The target is a GIY-YIG domain-containing protein from Bacteroidota, and the sequence used here may represent a single domain of it. The binding site centres on an exposed strand near its amino terminus, together with neighbouring strands and helices. The binder is a 76-residue miniprotein.

Target sequence: MLPKITFEIVTLKWQSLKYTEVGDACGVYQVYGTSPLYGIDTLLYIGRSINPKARLKDHFEFTEGALGRQPNKSCRFAEVAGELIEIVEATLIAMYKPSFNIAGLNNVEYKAKERAIYIQNHGERGMLNYENTNYYFLKPELQGKI

Starting binder sequence: MASISRNRPRVSRKDLKRAIQFLERLLEEARRRGQEQIVEALQQILAALQEMLENHPDDDDDDASFSRIRIEVELD

Computed backbone of the complex, before any changes:
């Protein structure tokens, strides 16, 4: 089996909408709200789901959880193929480190060993930069596999 | 050898140019670090994307919910 490097270029179209209006397509999402440390309209959480409507309903309506009790929440959603939602989510979490995400950087390094990704964020992207990447392509661990 | 596959819908011309610029920055860094296999991989990727750019229709693709280009490079 020959070693391969897979490079993904993914363009996302973000929509700001009510969590009840999110459809059934697979994708990634952002949750904004009032942070105890950083104030209003702060990026609190980045997630992925094959059923984002159900997942966002849980985040917004389960007010006994840490994320759910934060006031003034809103969300943004971007559809993306199911086989990409994990690496897209991991790449975004590693870059922005939202306070309500616990796991991130190690997951991104693991995914970079298998696949390099370049993300372009369009539409109502919120705090996200235009581009994000897990460009661990240049890390020594990737060189050793080559 | 590089192979390219993409799922529809198509990446816009503007986004393709920005991806090329990003990869050119990575190529410069790989050269600076002396990472010859990575340099060769990036050169193959860039050549493929430049060809896609030259063949790209002059239109905006606003209908897509997302777009994707996947490039695989075998490092023998």
């Amino acid at each position: 089996m020959l070693p391969k490097i897979t490079f993904e270029i993914v363009t996302l179209k973000w929509q700001s909408l009510k969590y009840t209006e999110v459809g059934d397509a697979c994708g990634v999402y952002q949750v904004y709200g009032t942070s105890p440390l950083y104030g209003i309209d702060t990026l609190l959480y980045i997630g992925r789901s094959i059923n984002p409507k159900a997942r966002l309903k849980d985040h917004f309506e389960f007010t006994e959880g840490a994320l759910g009790r934060q006031p003034n929440k809103s969300c943004r959603f971007a559809e993306v193929a199911g086989e990409l939602i994990e690496i897209v989510e991991a790449t975004l979490i590693a870059m922005y480190k939202p306070s309500f995400n616990i796991a991130g950087l190690n997951n991104v390094e693991y995914k970079a060993k298998e696949r390099a990704i370049y993300i372009q964020n369009h539409g109502e992207r919120g705090m996200l930069n235009y581009e994000n990447t897990n460009y661990y392509f240049l890390k020594p661990e990737l060189q050793g596999k080559i | 050898m590089a192979s390219i596959s993409r799922n529809r819908p198509r990446v816009s011309r503007k986004d393709l140019k920005r991806a090329i610029q990003f990869l050119e920055r990575l190529l410069e860094e790989a050269r600076r670090r002396g990472q010859e296999q990575i340099v060769e991989a990036l050169q193959q990727i860039l050549a493929a994307l430049q060809e896609m750019l030259e063949n790209h229709p002059d239109d905006d693709d606003d209908d897509a919910s997302f777009s994707r280009i996947r490039i695989e490079v075998e490092l023998d």

All structures here are models, and every outcome is a prediction drawn from a modelled interface rather than a measurement. In the starting complex, the binder's second strand pairs with the target's strand through backbone hydrogen bonds, from target Ile5 to Thr11. The binder's two helices cover target Phe7, Ile9 and Tyr118, with polar contacts around the margins. Each variant is made from, and compared with, the best design so far, called the reference. Mutations are always in the binder.

Mutating Leu23 to Met gives an equivalent binder in the prediction, and the starting design remains the reference. Leu23, in the first helix, rests against target Phe7. Methionine keeps that contact and also reaches target Ile9, so the position appears to accept another hydrophobic side chain without profiting from the longer reach.

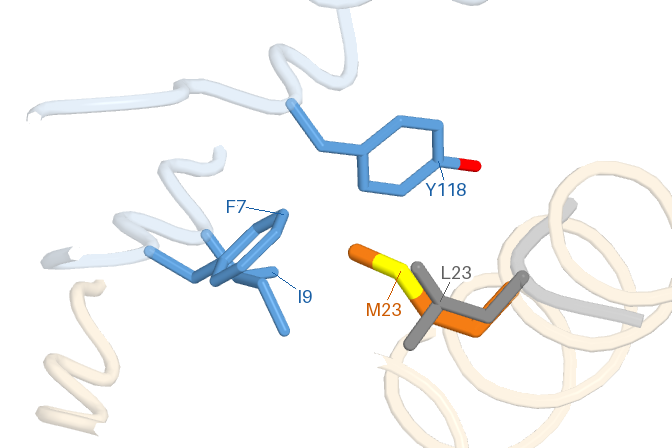
Leu23 to Met beside target Phe7, Ile9 and Tyr118, with the old side chain in gray, the new one in orange and target residues in blue. Throughout, dashed lines are the polar contacts of just the one model drawn; some don't hold up in repeat predictions, and the text doesn't count them.

Leu49 to Asn is predicted to be highly detrimental to binding and is discarded. In the reference, this second-helix leucine lies against target Ile9. The variant has no reliable modelled placement, so its contacts cannot be read, but a polar amide is plausibly a poor partner for an aliphatic surface.

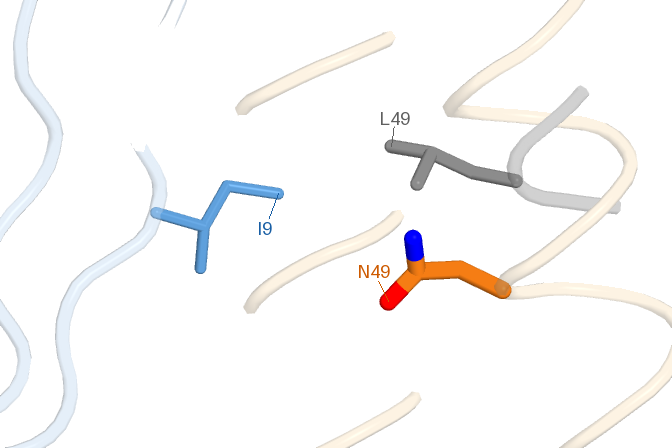
Leu49 to Asn near target Ile9, with the variant laid onto the earlier design's pose.

The computed outcome of Leu75 to Ile is essentially no change, and leucine stays. At the end of the binder's paired strand, either residue forms a backbone hydrogen bond with target Pro3 and touches target Ile5. Binder Arg70 now lies near the like-charged target Arg115, at no evident net cost.

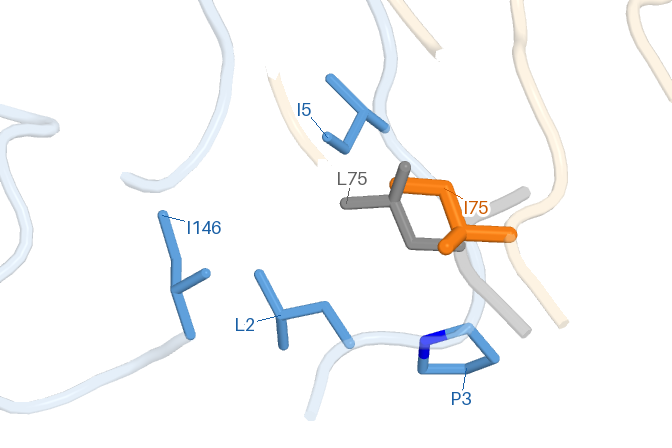
Leu75 to Ile among target Leu2, Pro3, Ile5 and Ile146.

With Val73 to Ala, predicted binding stays about where it was, and the reference is unchanged. This strand residue engages target Ile5 through backbone hydrogen bonding, which alanine preserves. The branched side chain therefore seems to contribute little.

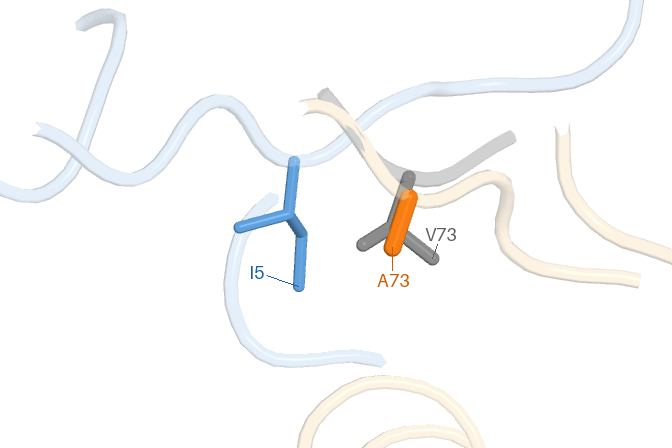
Val73 to Ala beside target Ile5.

Glu72 to Gln leaves the binder predicted to be about as good as the reference, and it is not adopted. The strand glutamate forms a salt bridge with target Lys4 and leans against target Thr6. Glutamine retains only the Thr6 contact, suggesting that the ion pair is dispensable, as exposed ones often are.

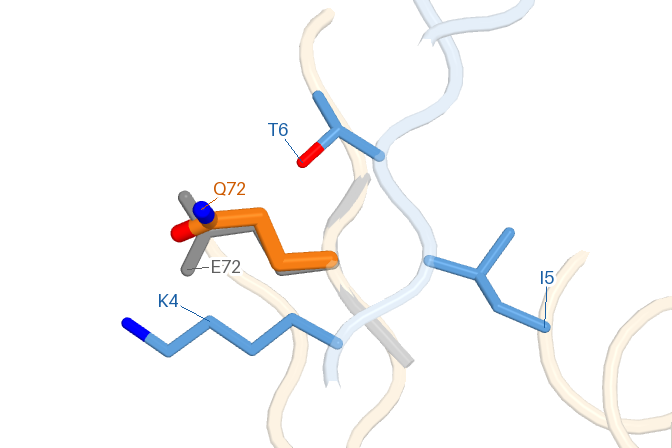
Glu72 to Gln beside target Lys4, Ile5 and Thr6.

Ile71 to Leu is likely neutral for binding, so isoleucine remains. Both residues pair with the backbone of target Phe7, and leucine also touches that residue. Binder Phe22 loses its own contact with Phe7, while binder Ile38 gains one with target Leu142. Hydrophobic packing appears to be redistributed rather than improved.

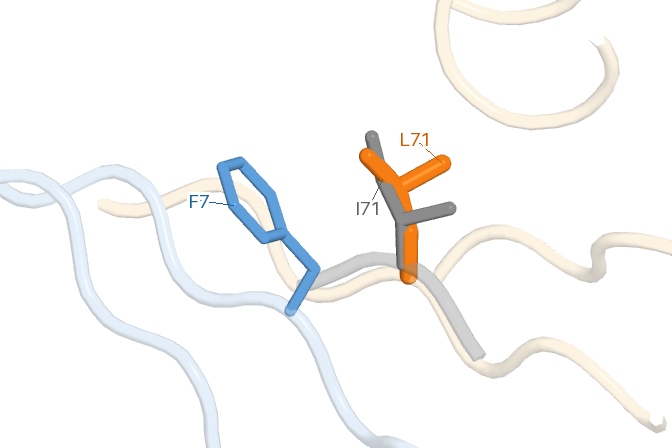
Ile71 to Leu beside target Phe7.

The predicted outcome of combining Ala19 to Gly, Glu72 to Lys and Leu75 to Trp is a large loss, and none is retained. No dependable complex emerges, but each mutation carries a conceivable cost. Glycine removes the methyl group that meets target Ile9 and Tyr118, and may loosen the first helix. Lysine puts a positive charge where glutamate paired with target Lys4, and tryptophan adds bulk near target Ile5. Their contributions cannot be separated.

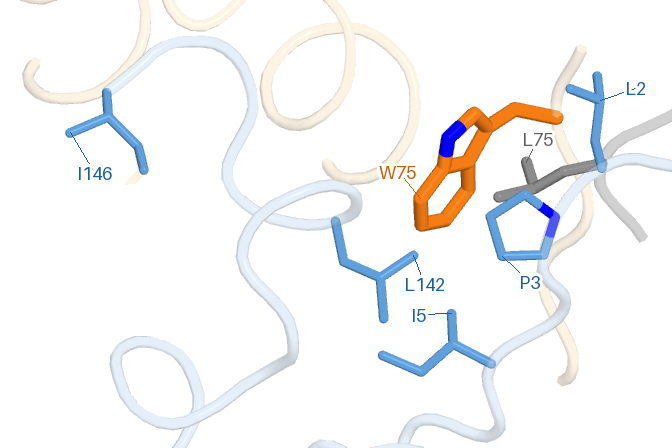
Leu75 to Trp with target Leu2, Pro3, Ile5, Leu142 and Ile146.

With Ile45 to Pro, predicted binding gets worse, and the variant is set aside. Ile45 reaches target Phe7 from the second helix, whereas proline makes no lasting target contact. Binder Phe22 and Leu23 also lose Phe7, although binder Leu42 moves in to meet it and some new contacts form elsewhere. Proline lacks the amide hydrogen needed for helical hydrogen bonding, so it may disturb the whole cluster around this ring.

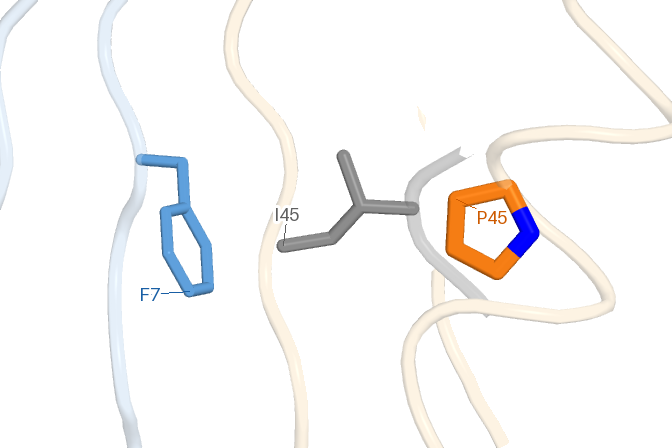
Ile45 to Pro beside target Phe7.

Ala30 to Gly yields an equivalent binder in the model and is not carried forward. Neither residue holds a steady contact with the target from this part of the first helix, which is consistent with the lack of effect.

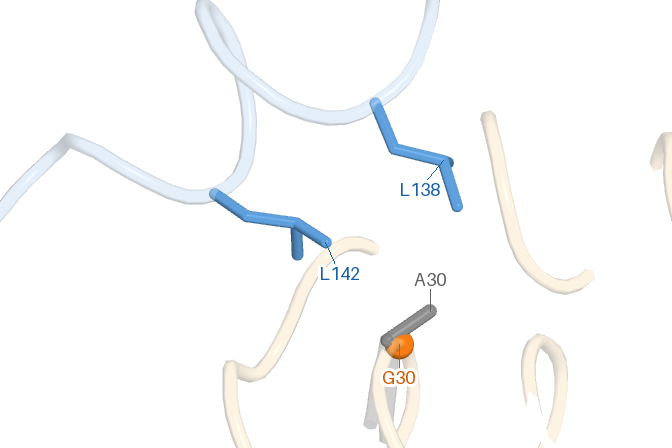
Ala30 to Gly near target Leu138 and Leu142.

Ile71 to His is expected to be detrimental to binding and is rejected. Backbone pairing with target Phe7 survives, but binder Phe22 loses Phe7 and binder Glu72 loses its salt bridge to target Lys4. Each of those contacts disappears in an earlier neutral variant, so neither loss alone is a convincing cause. More likely, the polar imidazole suits the surroundings of Phe7 less well than isoleucine or leucine.

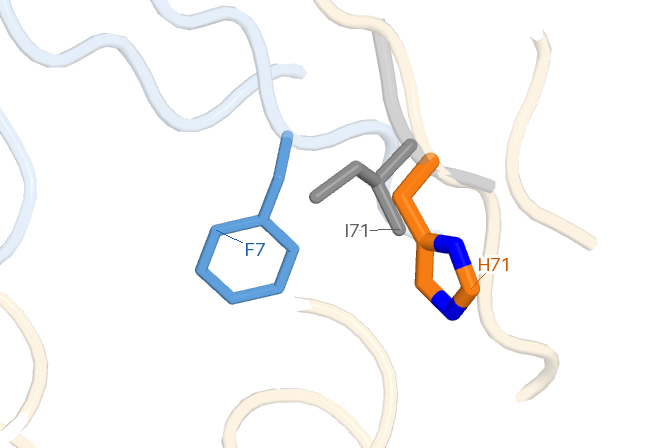
Ile71 to His beside target Phe7.

The computed outcome of Leu26 to Ser is an improvement, and this variant becomes the reference. Leu26, in the first helix, touches target Tyr135, while serine has no stable target contact. The new interactions lie elsewhere: binder Arg33 hydrogen-bonds to the backbone of target Leu138, and binder Ile38 meets target Phe137. The smaller side chain may let the binder's helices settle more favourably against this target helix.

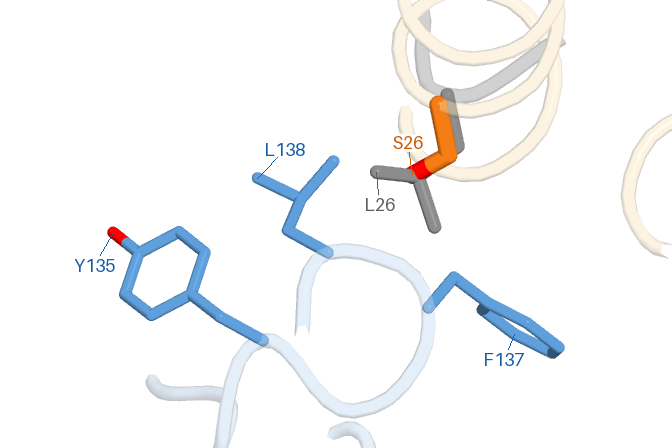
Leu26 to Ser near target Tyr135, Phe137 and Leu138.

With Val11 to Leu, Arg18 to Asp and Leu23 to Ile together, predicted binding gets better, and all three enter the reference. Val11, in a loop, only grazes target Thr11 and Gln120, whereas leucine reaches target Ile9. In the first helix, Asp18 keeps arginine's contact with target Tyr130 and adds a hydrogen bond to it, while Ile23 maintains the contact with target Phe7. Both added interactions are chemically reasonable sources of the gain, but no single mutation can be credited.

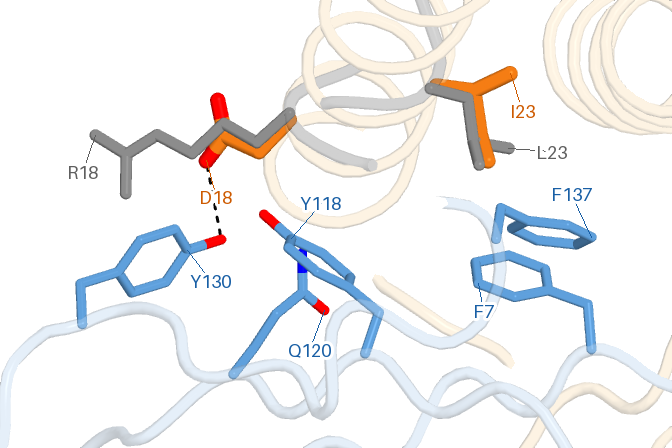
Arg18 to Asp and Leu23 to Ile with target Phe7, Tyr118, Gln120, Tyr130 and Phe137.

Leu42 to Arg makes the binder a much poorer one in the prediction, and leucine is kept. In the reference, this second-helix residue lies against target Phe137. Arginine instead contacts and hydrogen-bonds to target Tyr135. Binder Ile38 shifts from Phe137 to target Gln143, and binder Glu29 and Arg33 lose their hold on target Leu138. A long, charged side chain seems to disrupt this hydrophobic patch at a cost that the new hydrogen bond does not repay.

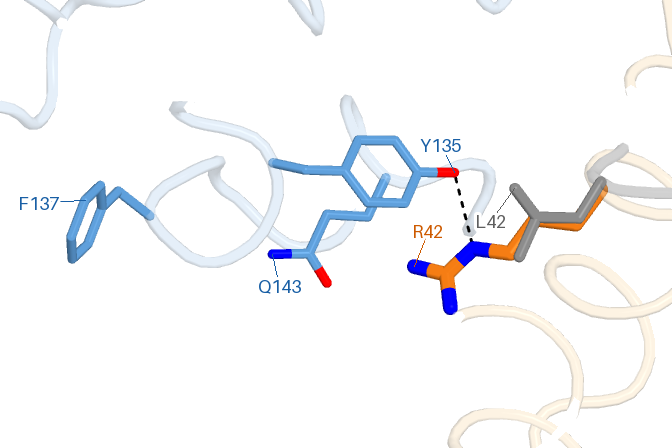
Leu42 to Arg near target Tyr135, Phe137 and Gln143.

Arg68 to His is likely beneficial for binding and is taken into the reference. The strand arginine forms salt bridges with target Glu8 and Glu83 and touches target Leu84, but it also sits near the positive target Arg115. Histidine keeps the Leu84 contact and hydrogen-bonds to Glu8, while binder Arg70 takes over the bridge to Glu83. Binder Asp15 loses a hydrogen bond to target Tyr130. The gain may come from easing the crowding of positive charge while both glutamates remain engaged.

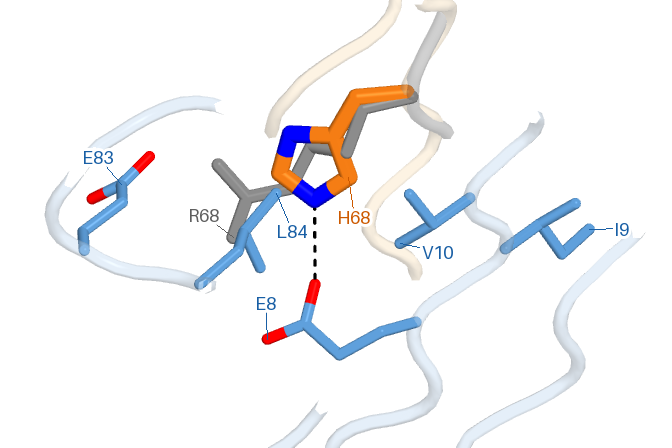
Arg68 to His among target Glu8, Ile9, Val10, Glu83 and Leu84.

The predicted outcome of His68 to Ala is a loss, so histidine stays. Alanine gives up the hydrogen bond to target Glu8 and only brushes target Ile9, Val10 and Leu84. Binder Arg8 now engages Glu8, Glu83 and Leu84, but binder Arg70 loses Glu83. Binder Ile69 and Asp15 also lose packing against target Ile9 and His122, respectively. Removing the charge at position 68 is apparently not enough, and the site seems to reward a side chain that fills the space and offers a hydrogen bond.

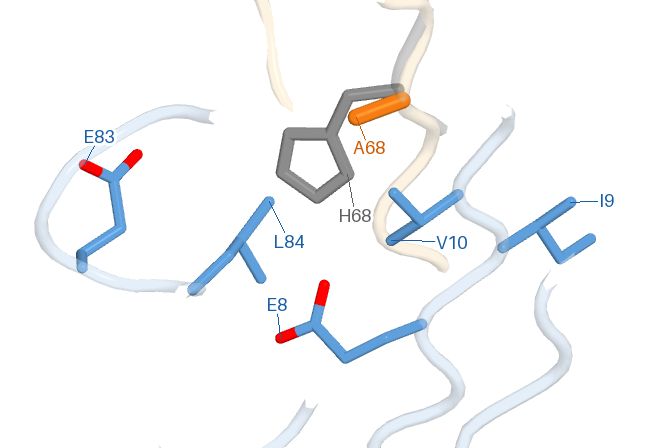
His68 to Ala among target Glu8, Ile9, Val10, Glu83 and Leu84.

With Gln35 to Leu, modelled binding is about the same, and the reference stands. Gln35, in the loop between the helices, hydrogen-bonds to target Gln143. Leucine replaces that bond with a packing contact, and binder Ile38 gains target Leu142. This edge of the site appears to tolerate either chemistry.

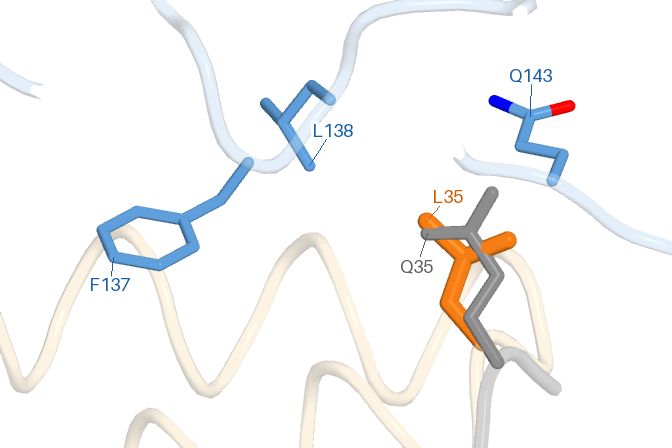
Gln35 to Leu near target Phe137, Leu138 and Gln143.

Leu49 to Asp makes for a far poorer predicted binder and is discarded. As with asparagine, the model cannot place the variant with confidence. A carboxylate would be costly to bury where leucine meets target Ile9, and the two results together suggest that this position needs a hydrophobic side chain.

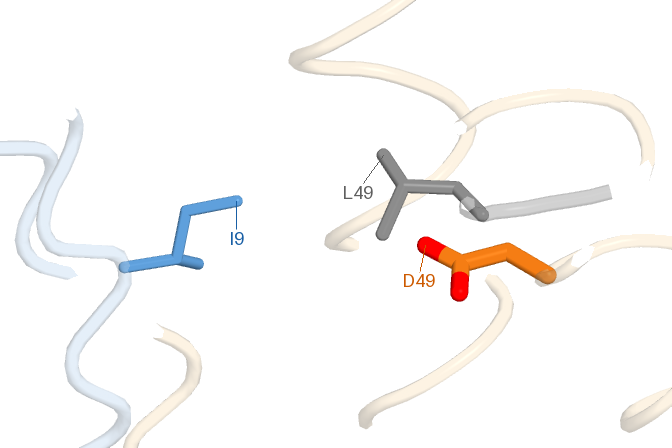
Leu49 to Asp beside target Ile9.

The combination of Arg6 to Val, Leu11 to Glu and Leu49 to Ile is likely detrimental to binding and is not kept. Valine removes a salt bridge from the binder's first strand to target Glu83, and Glu11 exchanges contact with target Ile9 for a hydrogen bond to target Thr11. Ile49 still touches Ile9, but binder Ala19 no longer does. Binder Ile38 and Ala64 lose contacts with target Ile146 and Lys13, respectively, while binder Asp15 regains its bond to target Tyr130. Thinner coverage of Ile9 and the missing salt bridge could both matter, though no mutation is isolated.

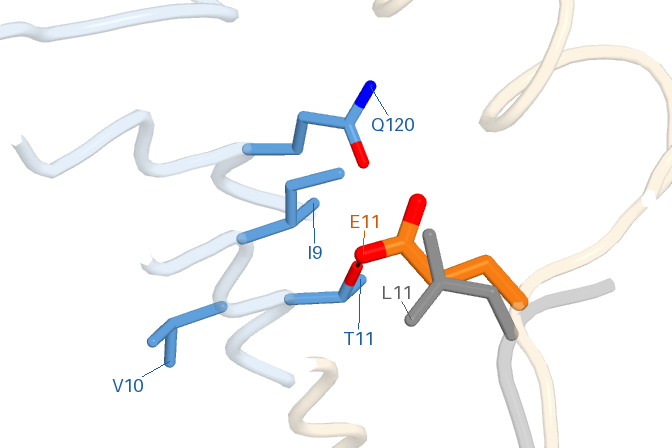
Leu11 to Glu near target Ile9, Val10, Thr11 and Gln120.

The computed outcome of Gln35 to His is no appreciable change, and glutamine remains. Histidine loses the hydrogen bond to target Gln143 and makes only glancing contact with target Phe137, while binder Gln37 loses target Ile146. As with leucine here, the hydrogen bond seems to matter little.

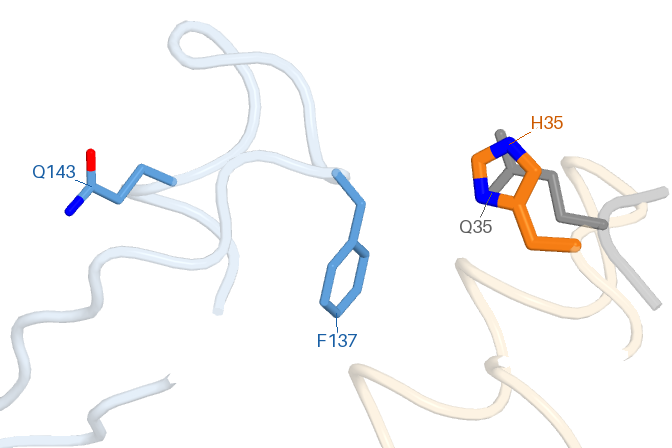
Gln35 to His near target Phe137 and Gln143.

The best design overall carries Val11 to Leu, Arg18 to Asp, Leu23 to Ile, Leu26 to Ser and Arg68 to His. It is predicted to bind far better than the starting design, and its interface is modelled with confidence.

Final binder sequence: MASISRNRPRLSRKDLKDAIQFIERSLEEARRRGQEQIVEALQQILAALQEMLENHPDDDDDDASFSHIRIEVELD

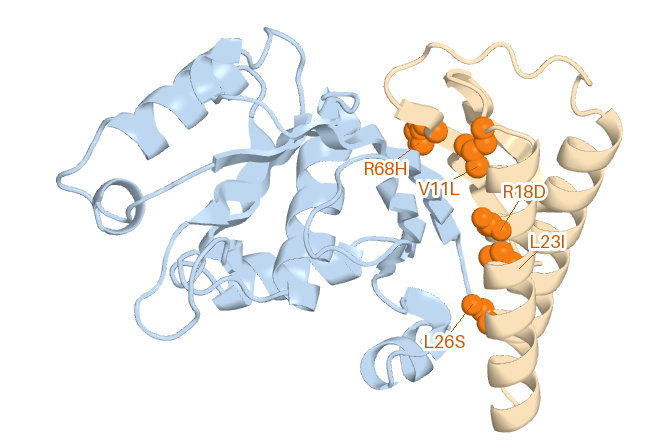
The whole final complex, with the target in pale blue, the binder in pale orange and the side chains that differ from the start as orange spheres.

Against this target, the predictions favor a binder that pairs a strand with the target's backbone from Ile5 to Thr11 and covers target Phe7, Ile9 and Phe137 with hydrophobic side chains. Binder Leu49 meets Ile9, supported by Leu11, Ala19 and Ile69. Binder Phe22, Ile23 and Ile45 surround Phe7, with an aliphatic residue preferred at position 71, and binder Ile38 and Leu42 cover Phe137. At position 26, the models prefer a small serine to leucine, even though it makes no steady contact of its own.

Around this core, the predictions favor His68 against target Glu8 and Leu84, in a design where binder Arg6 and Arg70 engage the target's glutamates. Binder Asp18 supplies a hydrogen bond to target Tyr130, although it, Leu11 and Ile23 are supported only as a group. Binder positions 30, 35, 72, 73 and 75 tolerate the single mutations tried without gaining from them. The changes to avoid, by these predictions, are asparagine or aspartate at 49, arginine at 42, proline at 45, histidine at 71 and alanine at 68, along with the joint introduction of Gly19, Lys72 and Trp75 or of Val6, Glu11 and Ile49.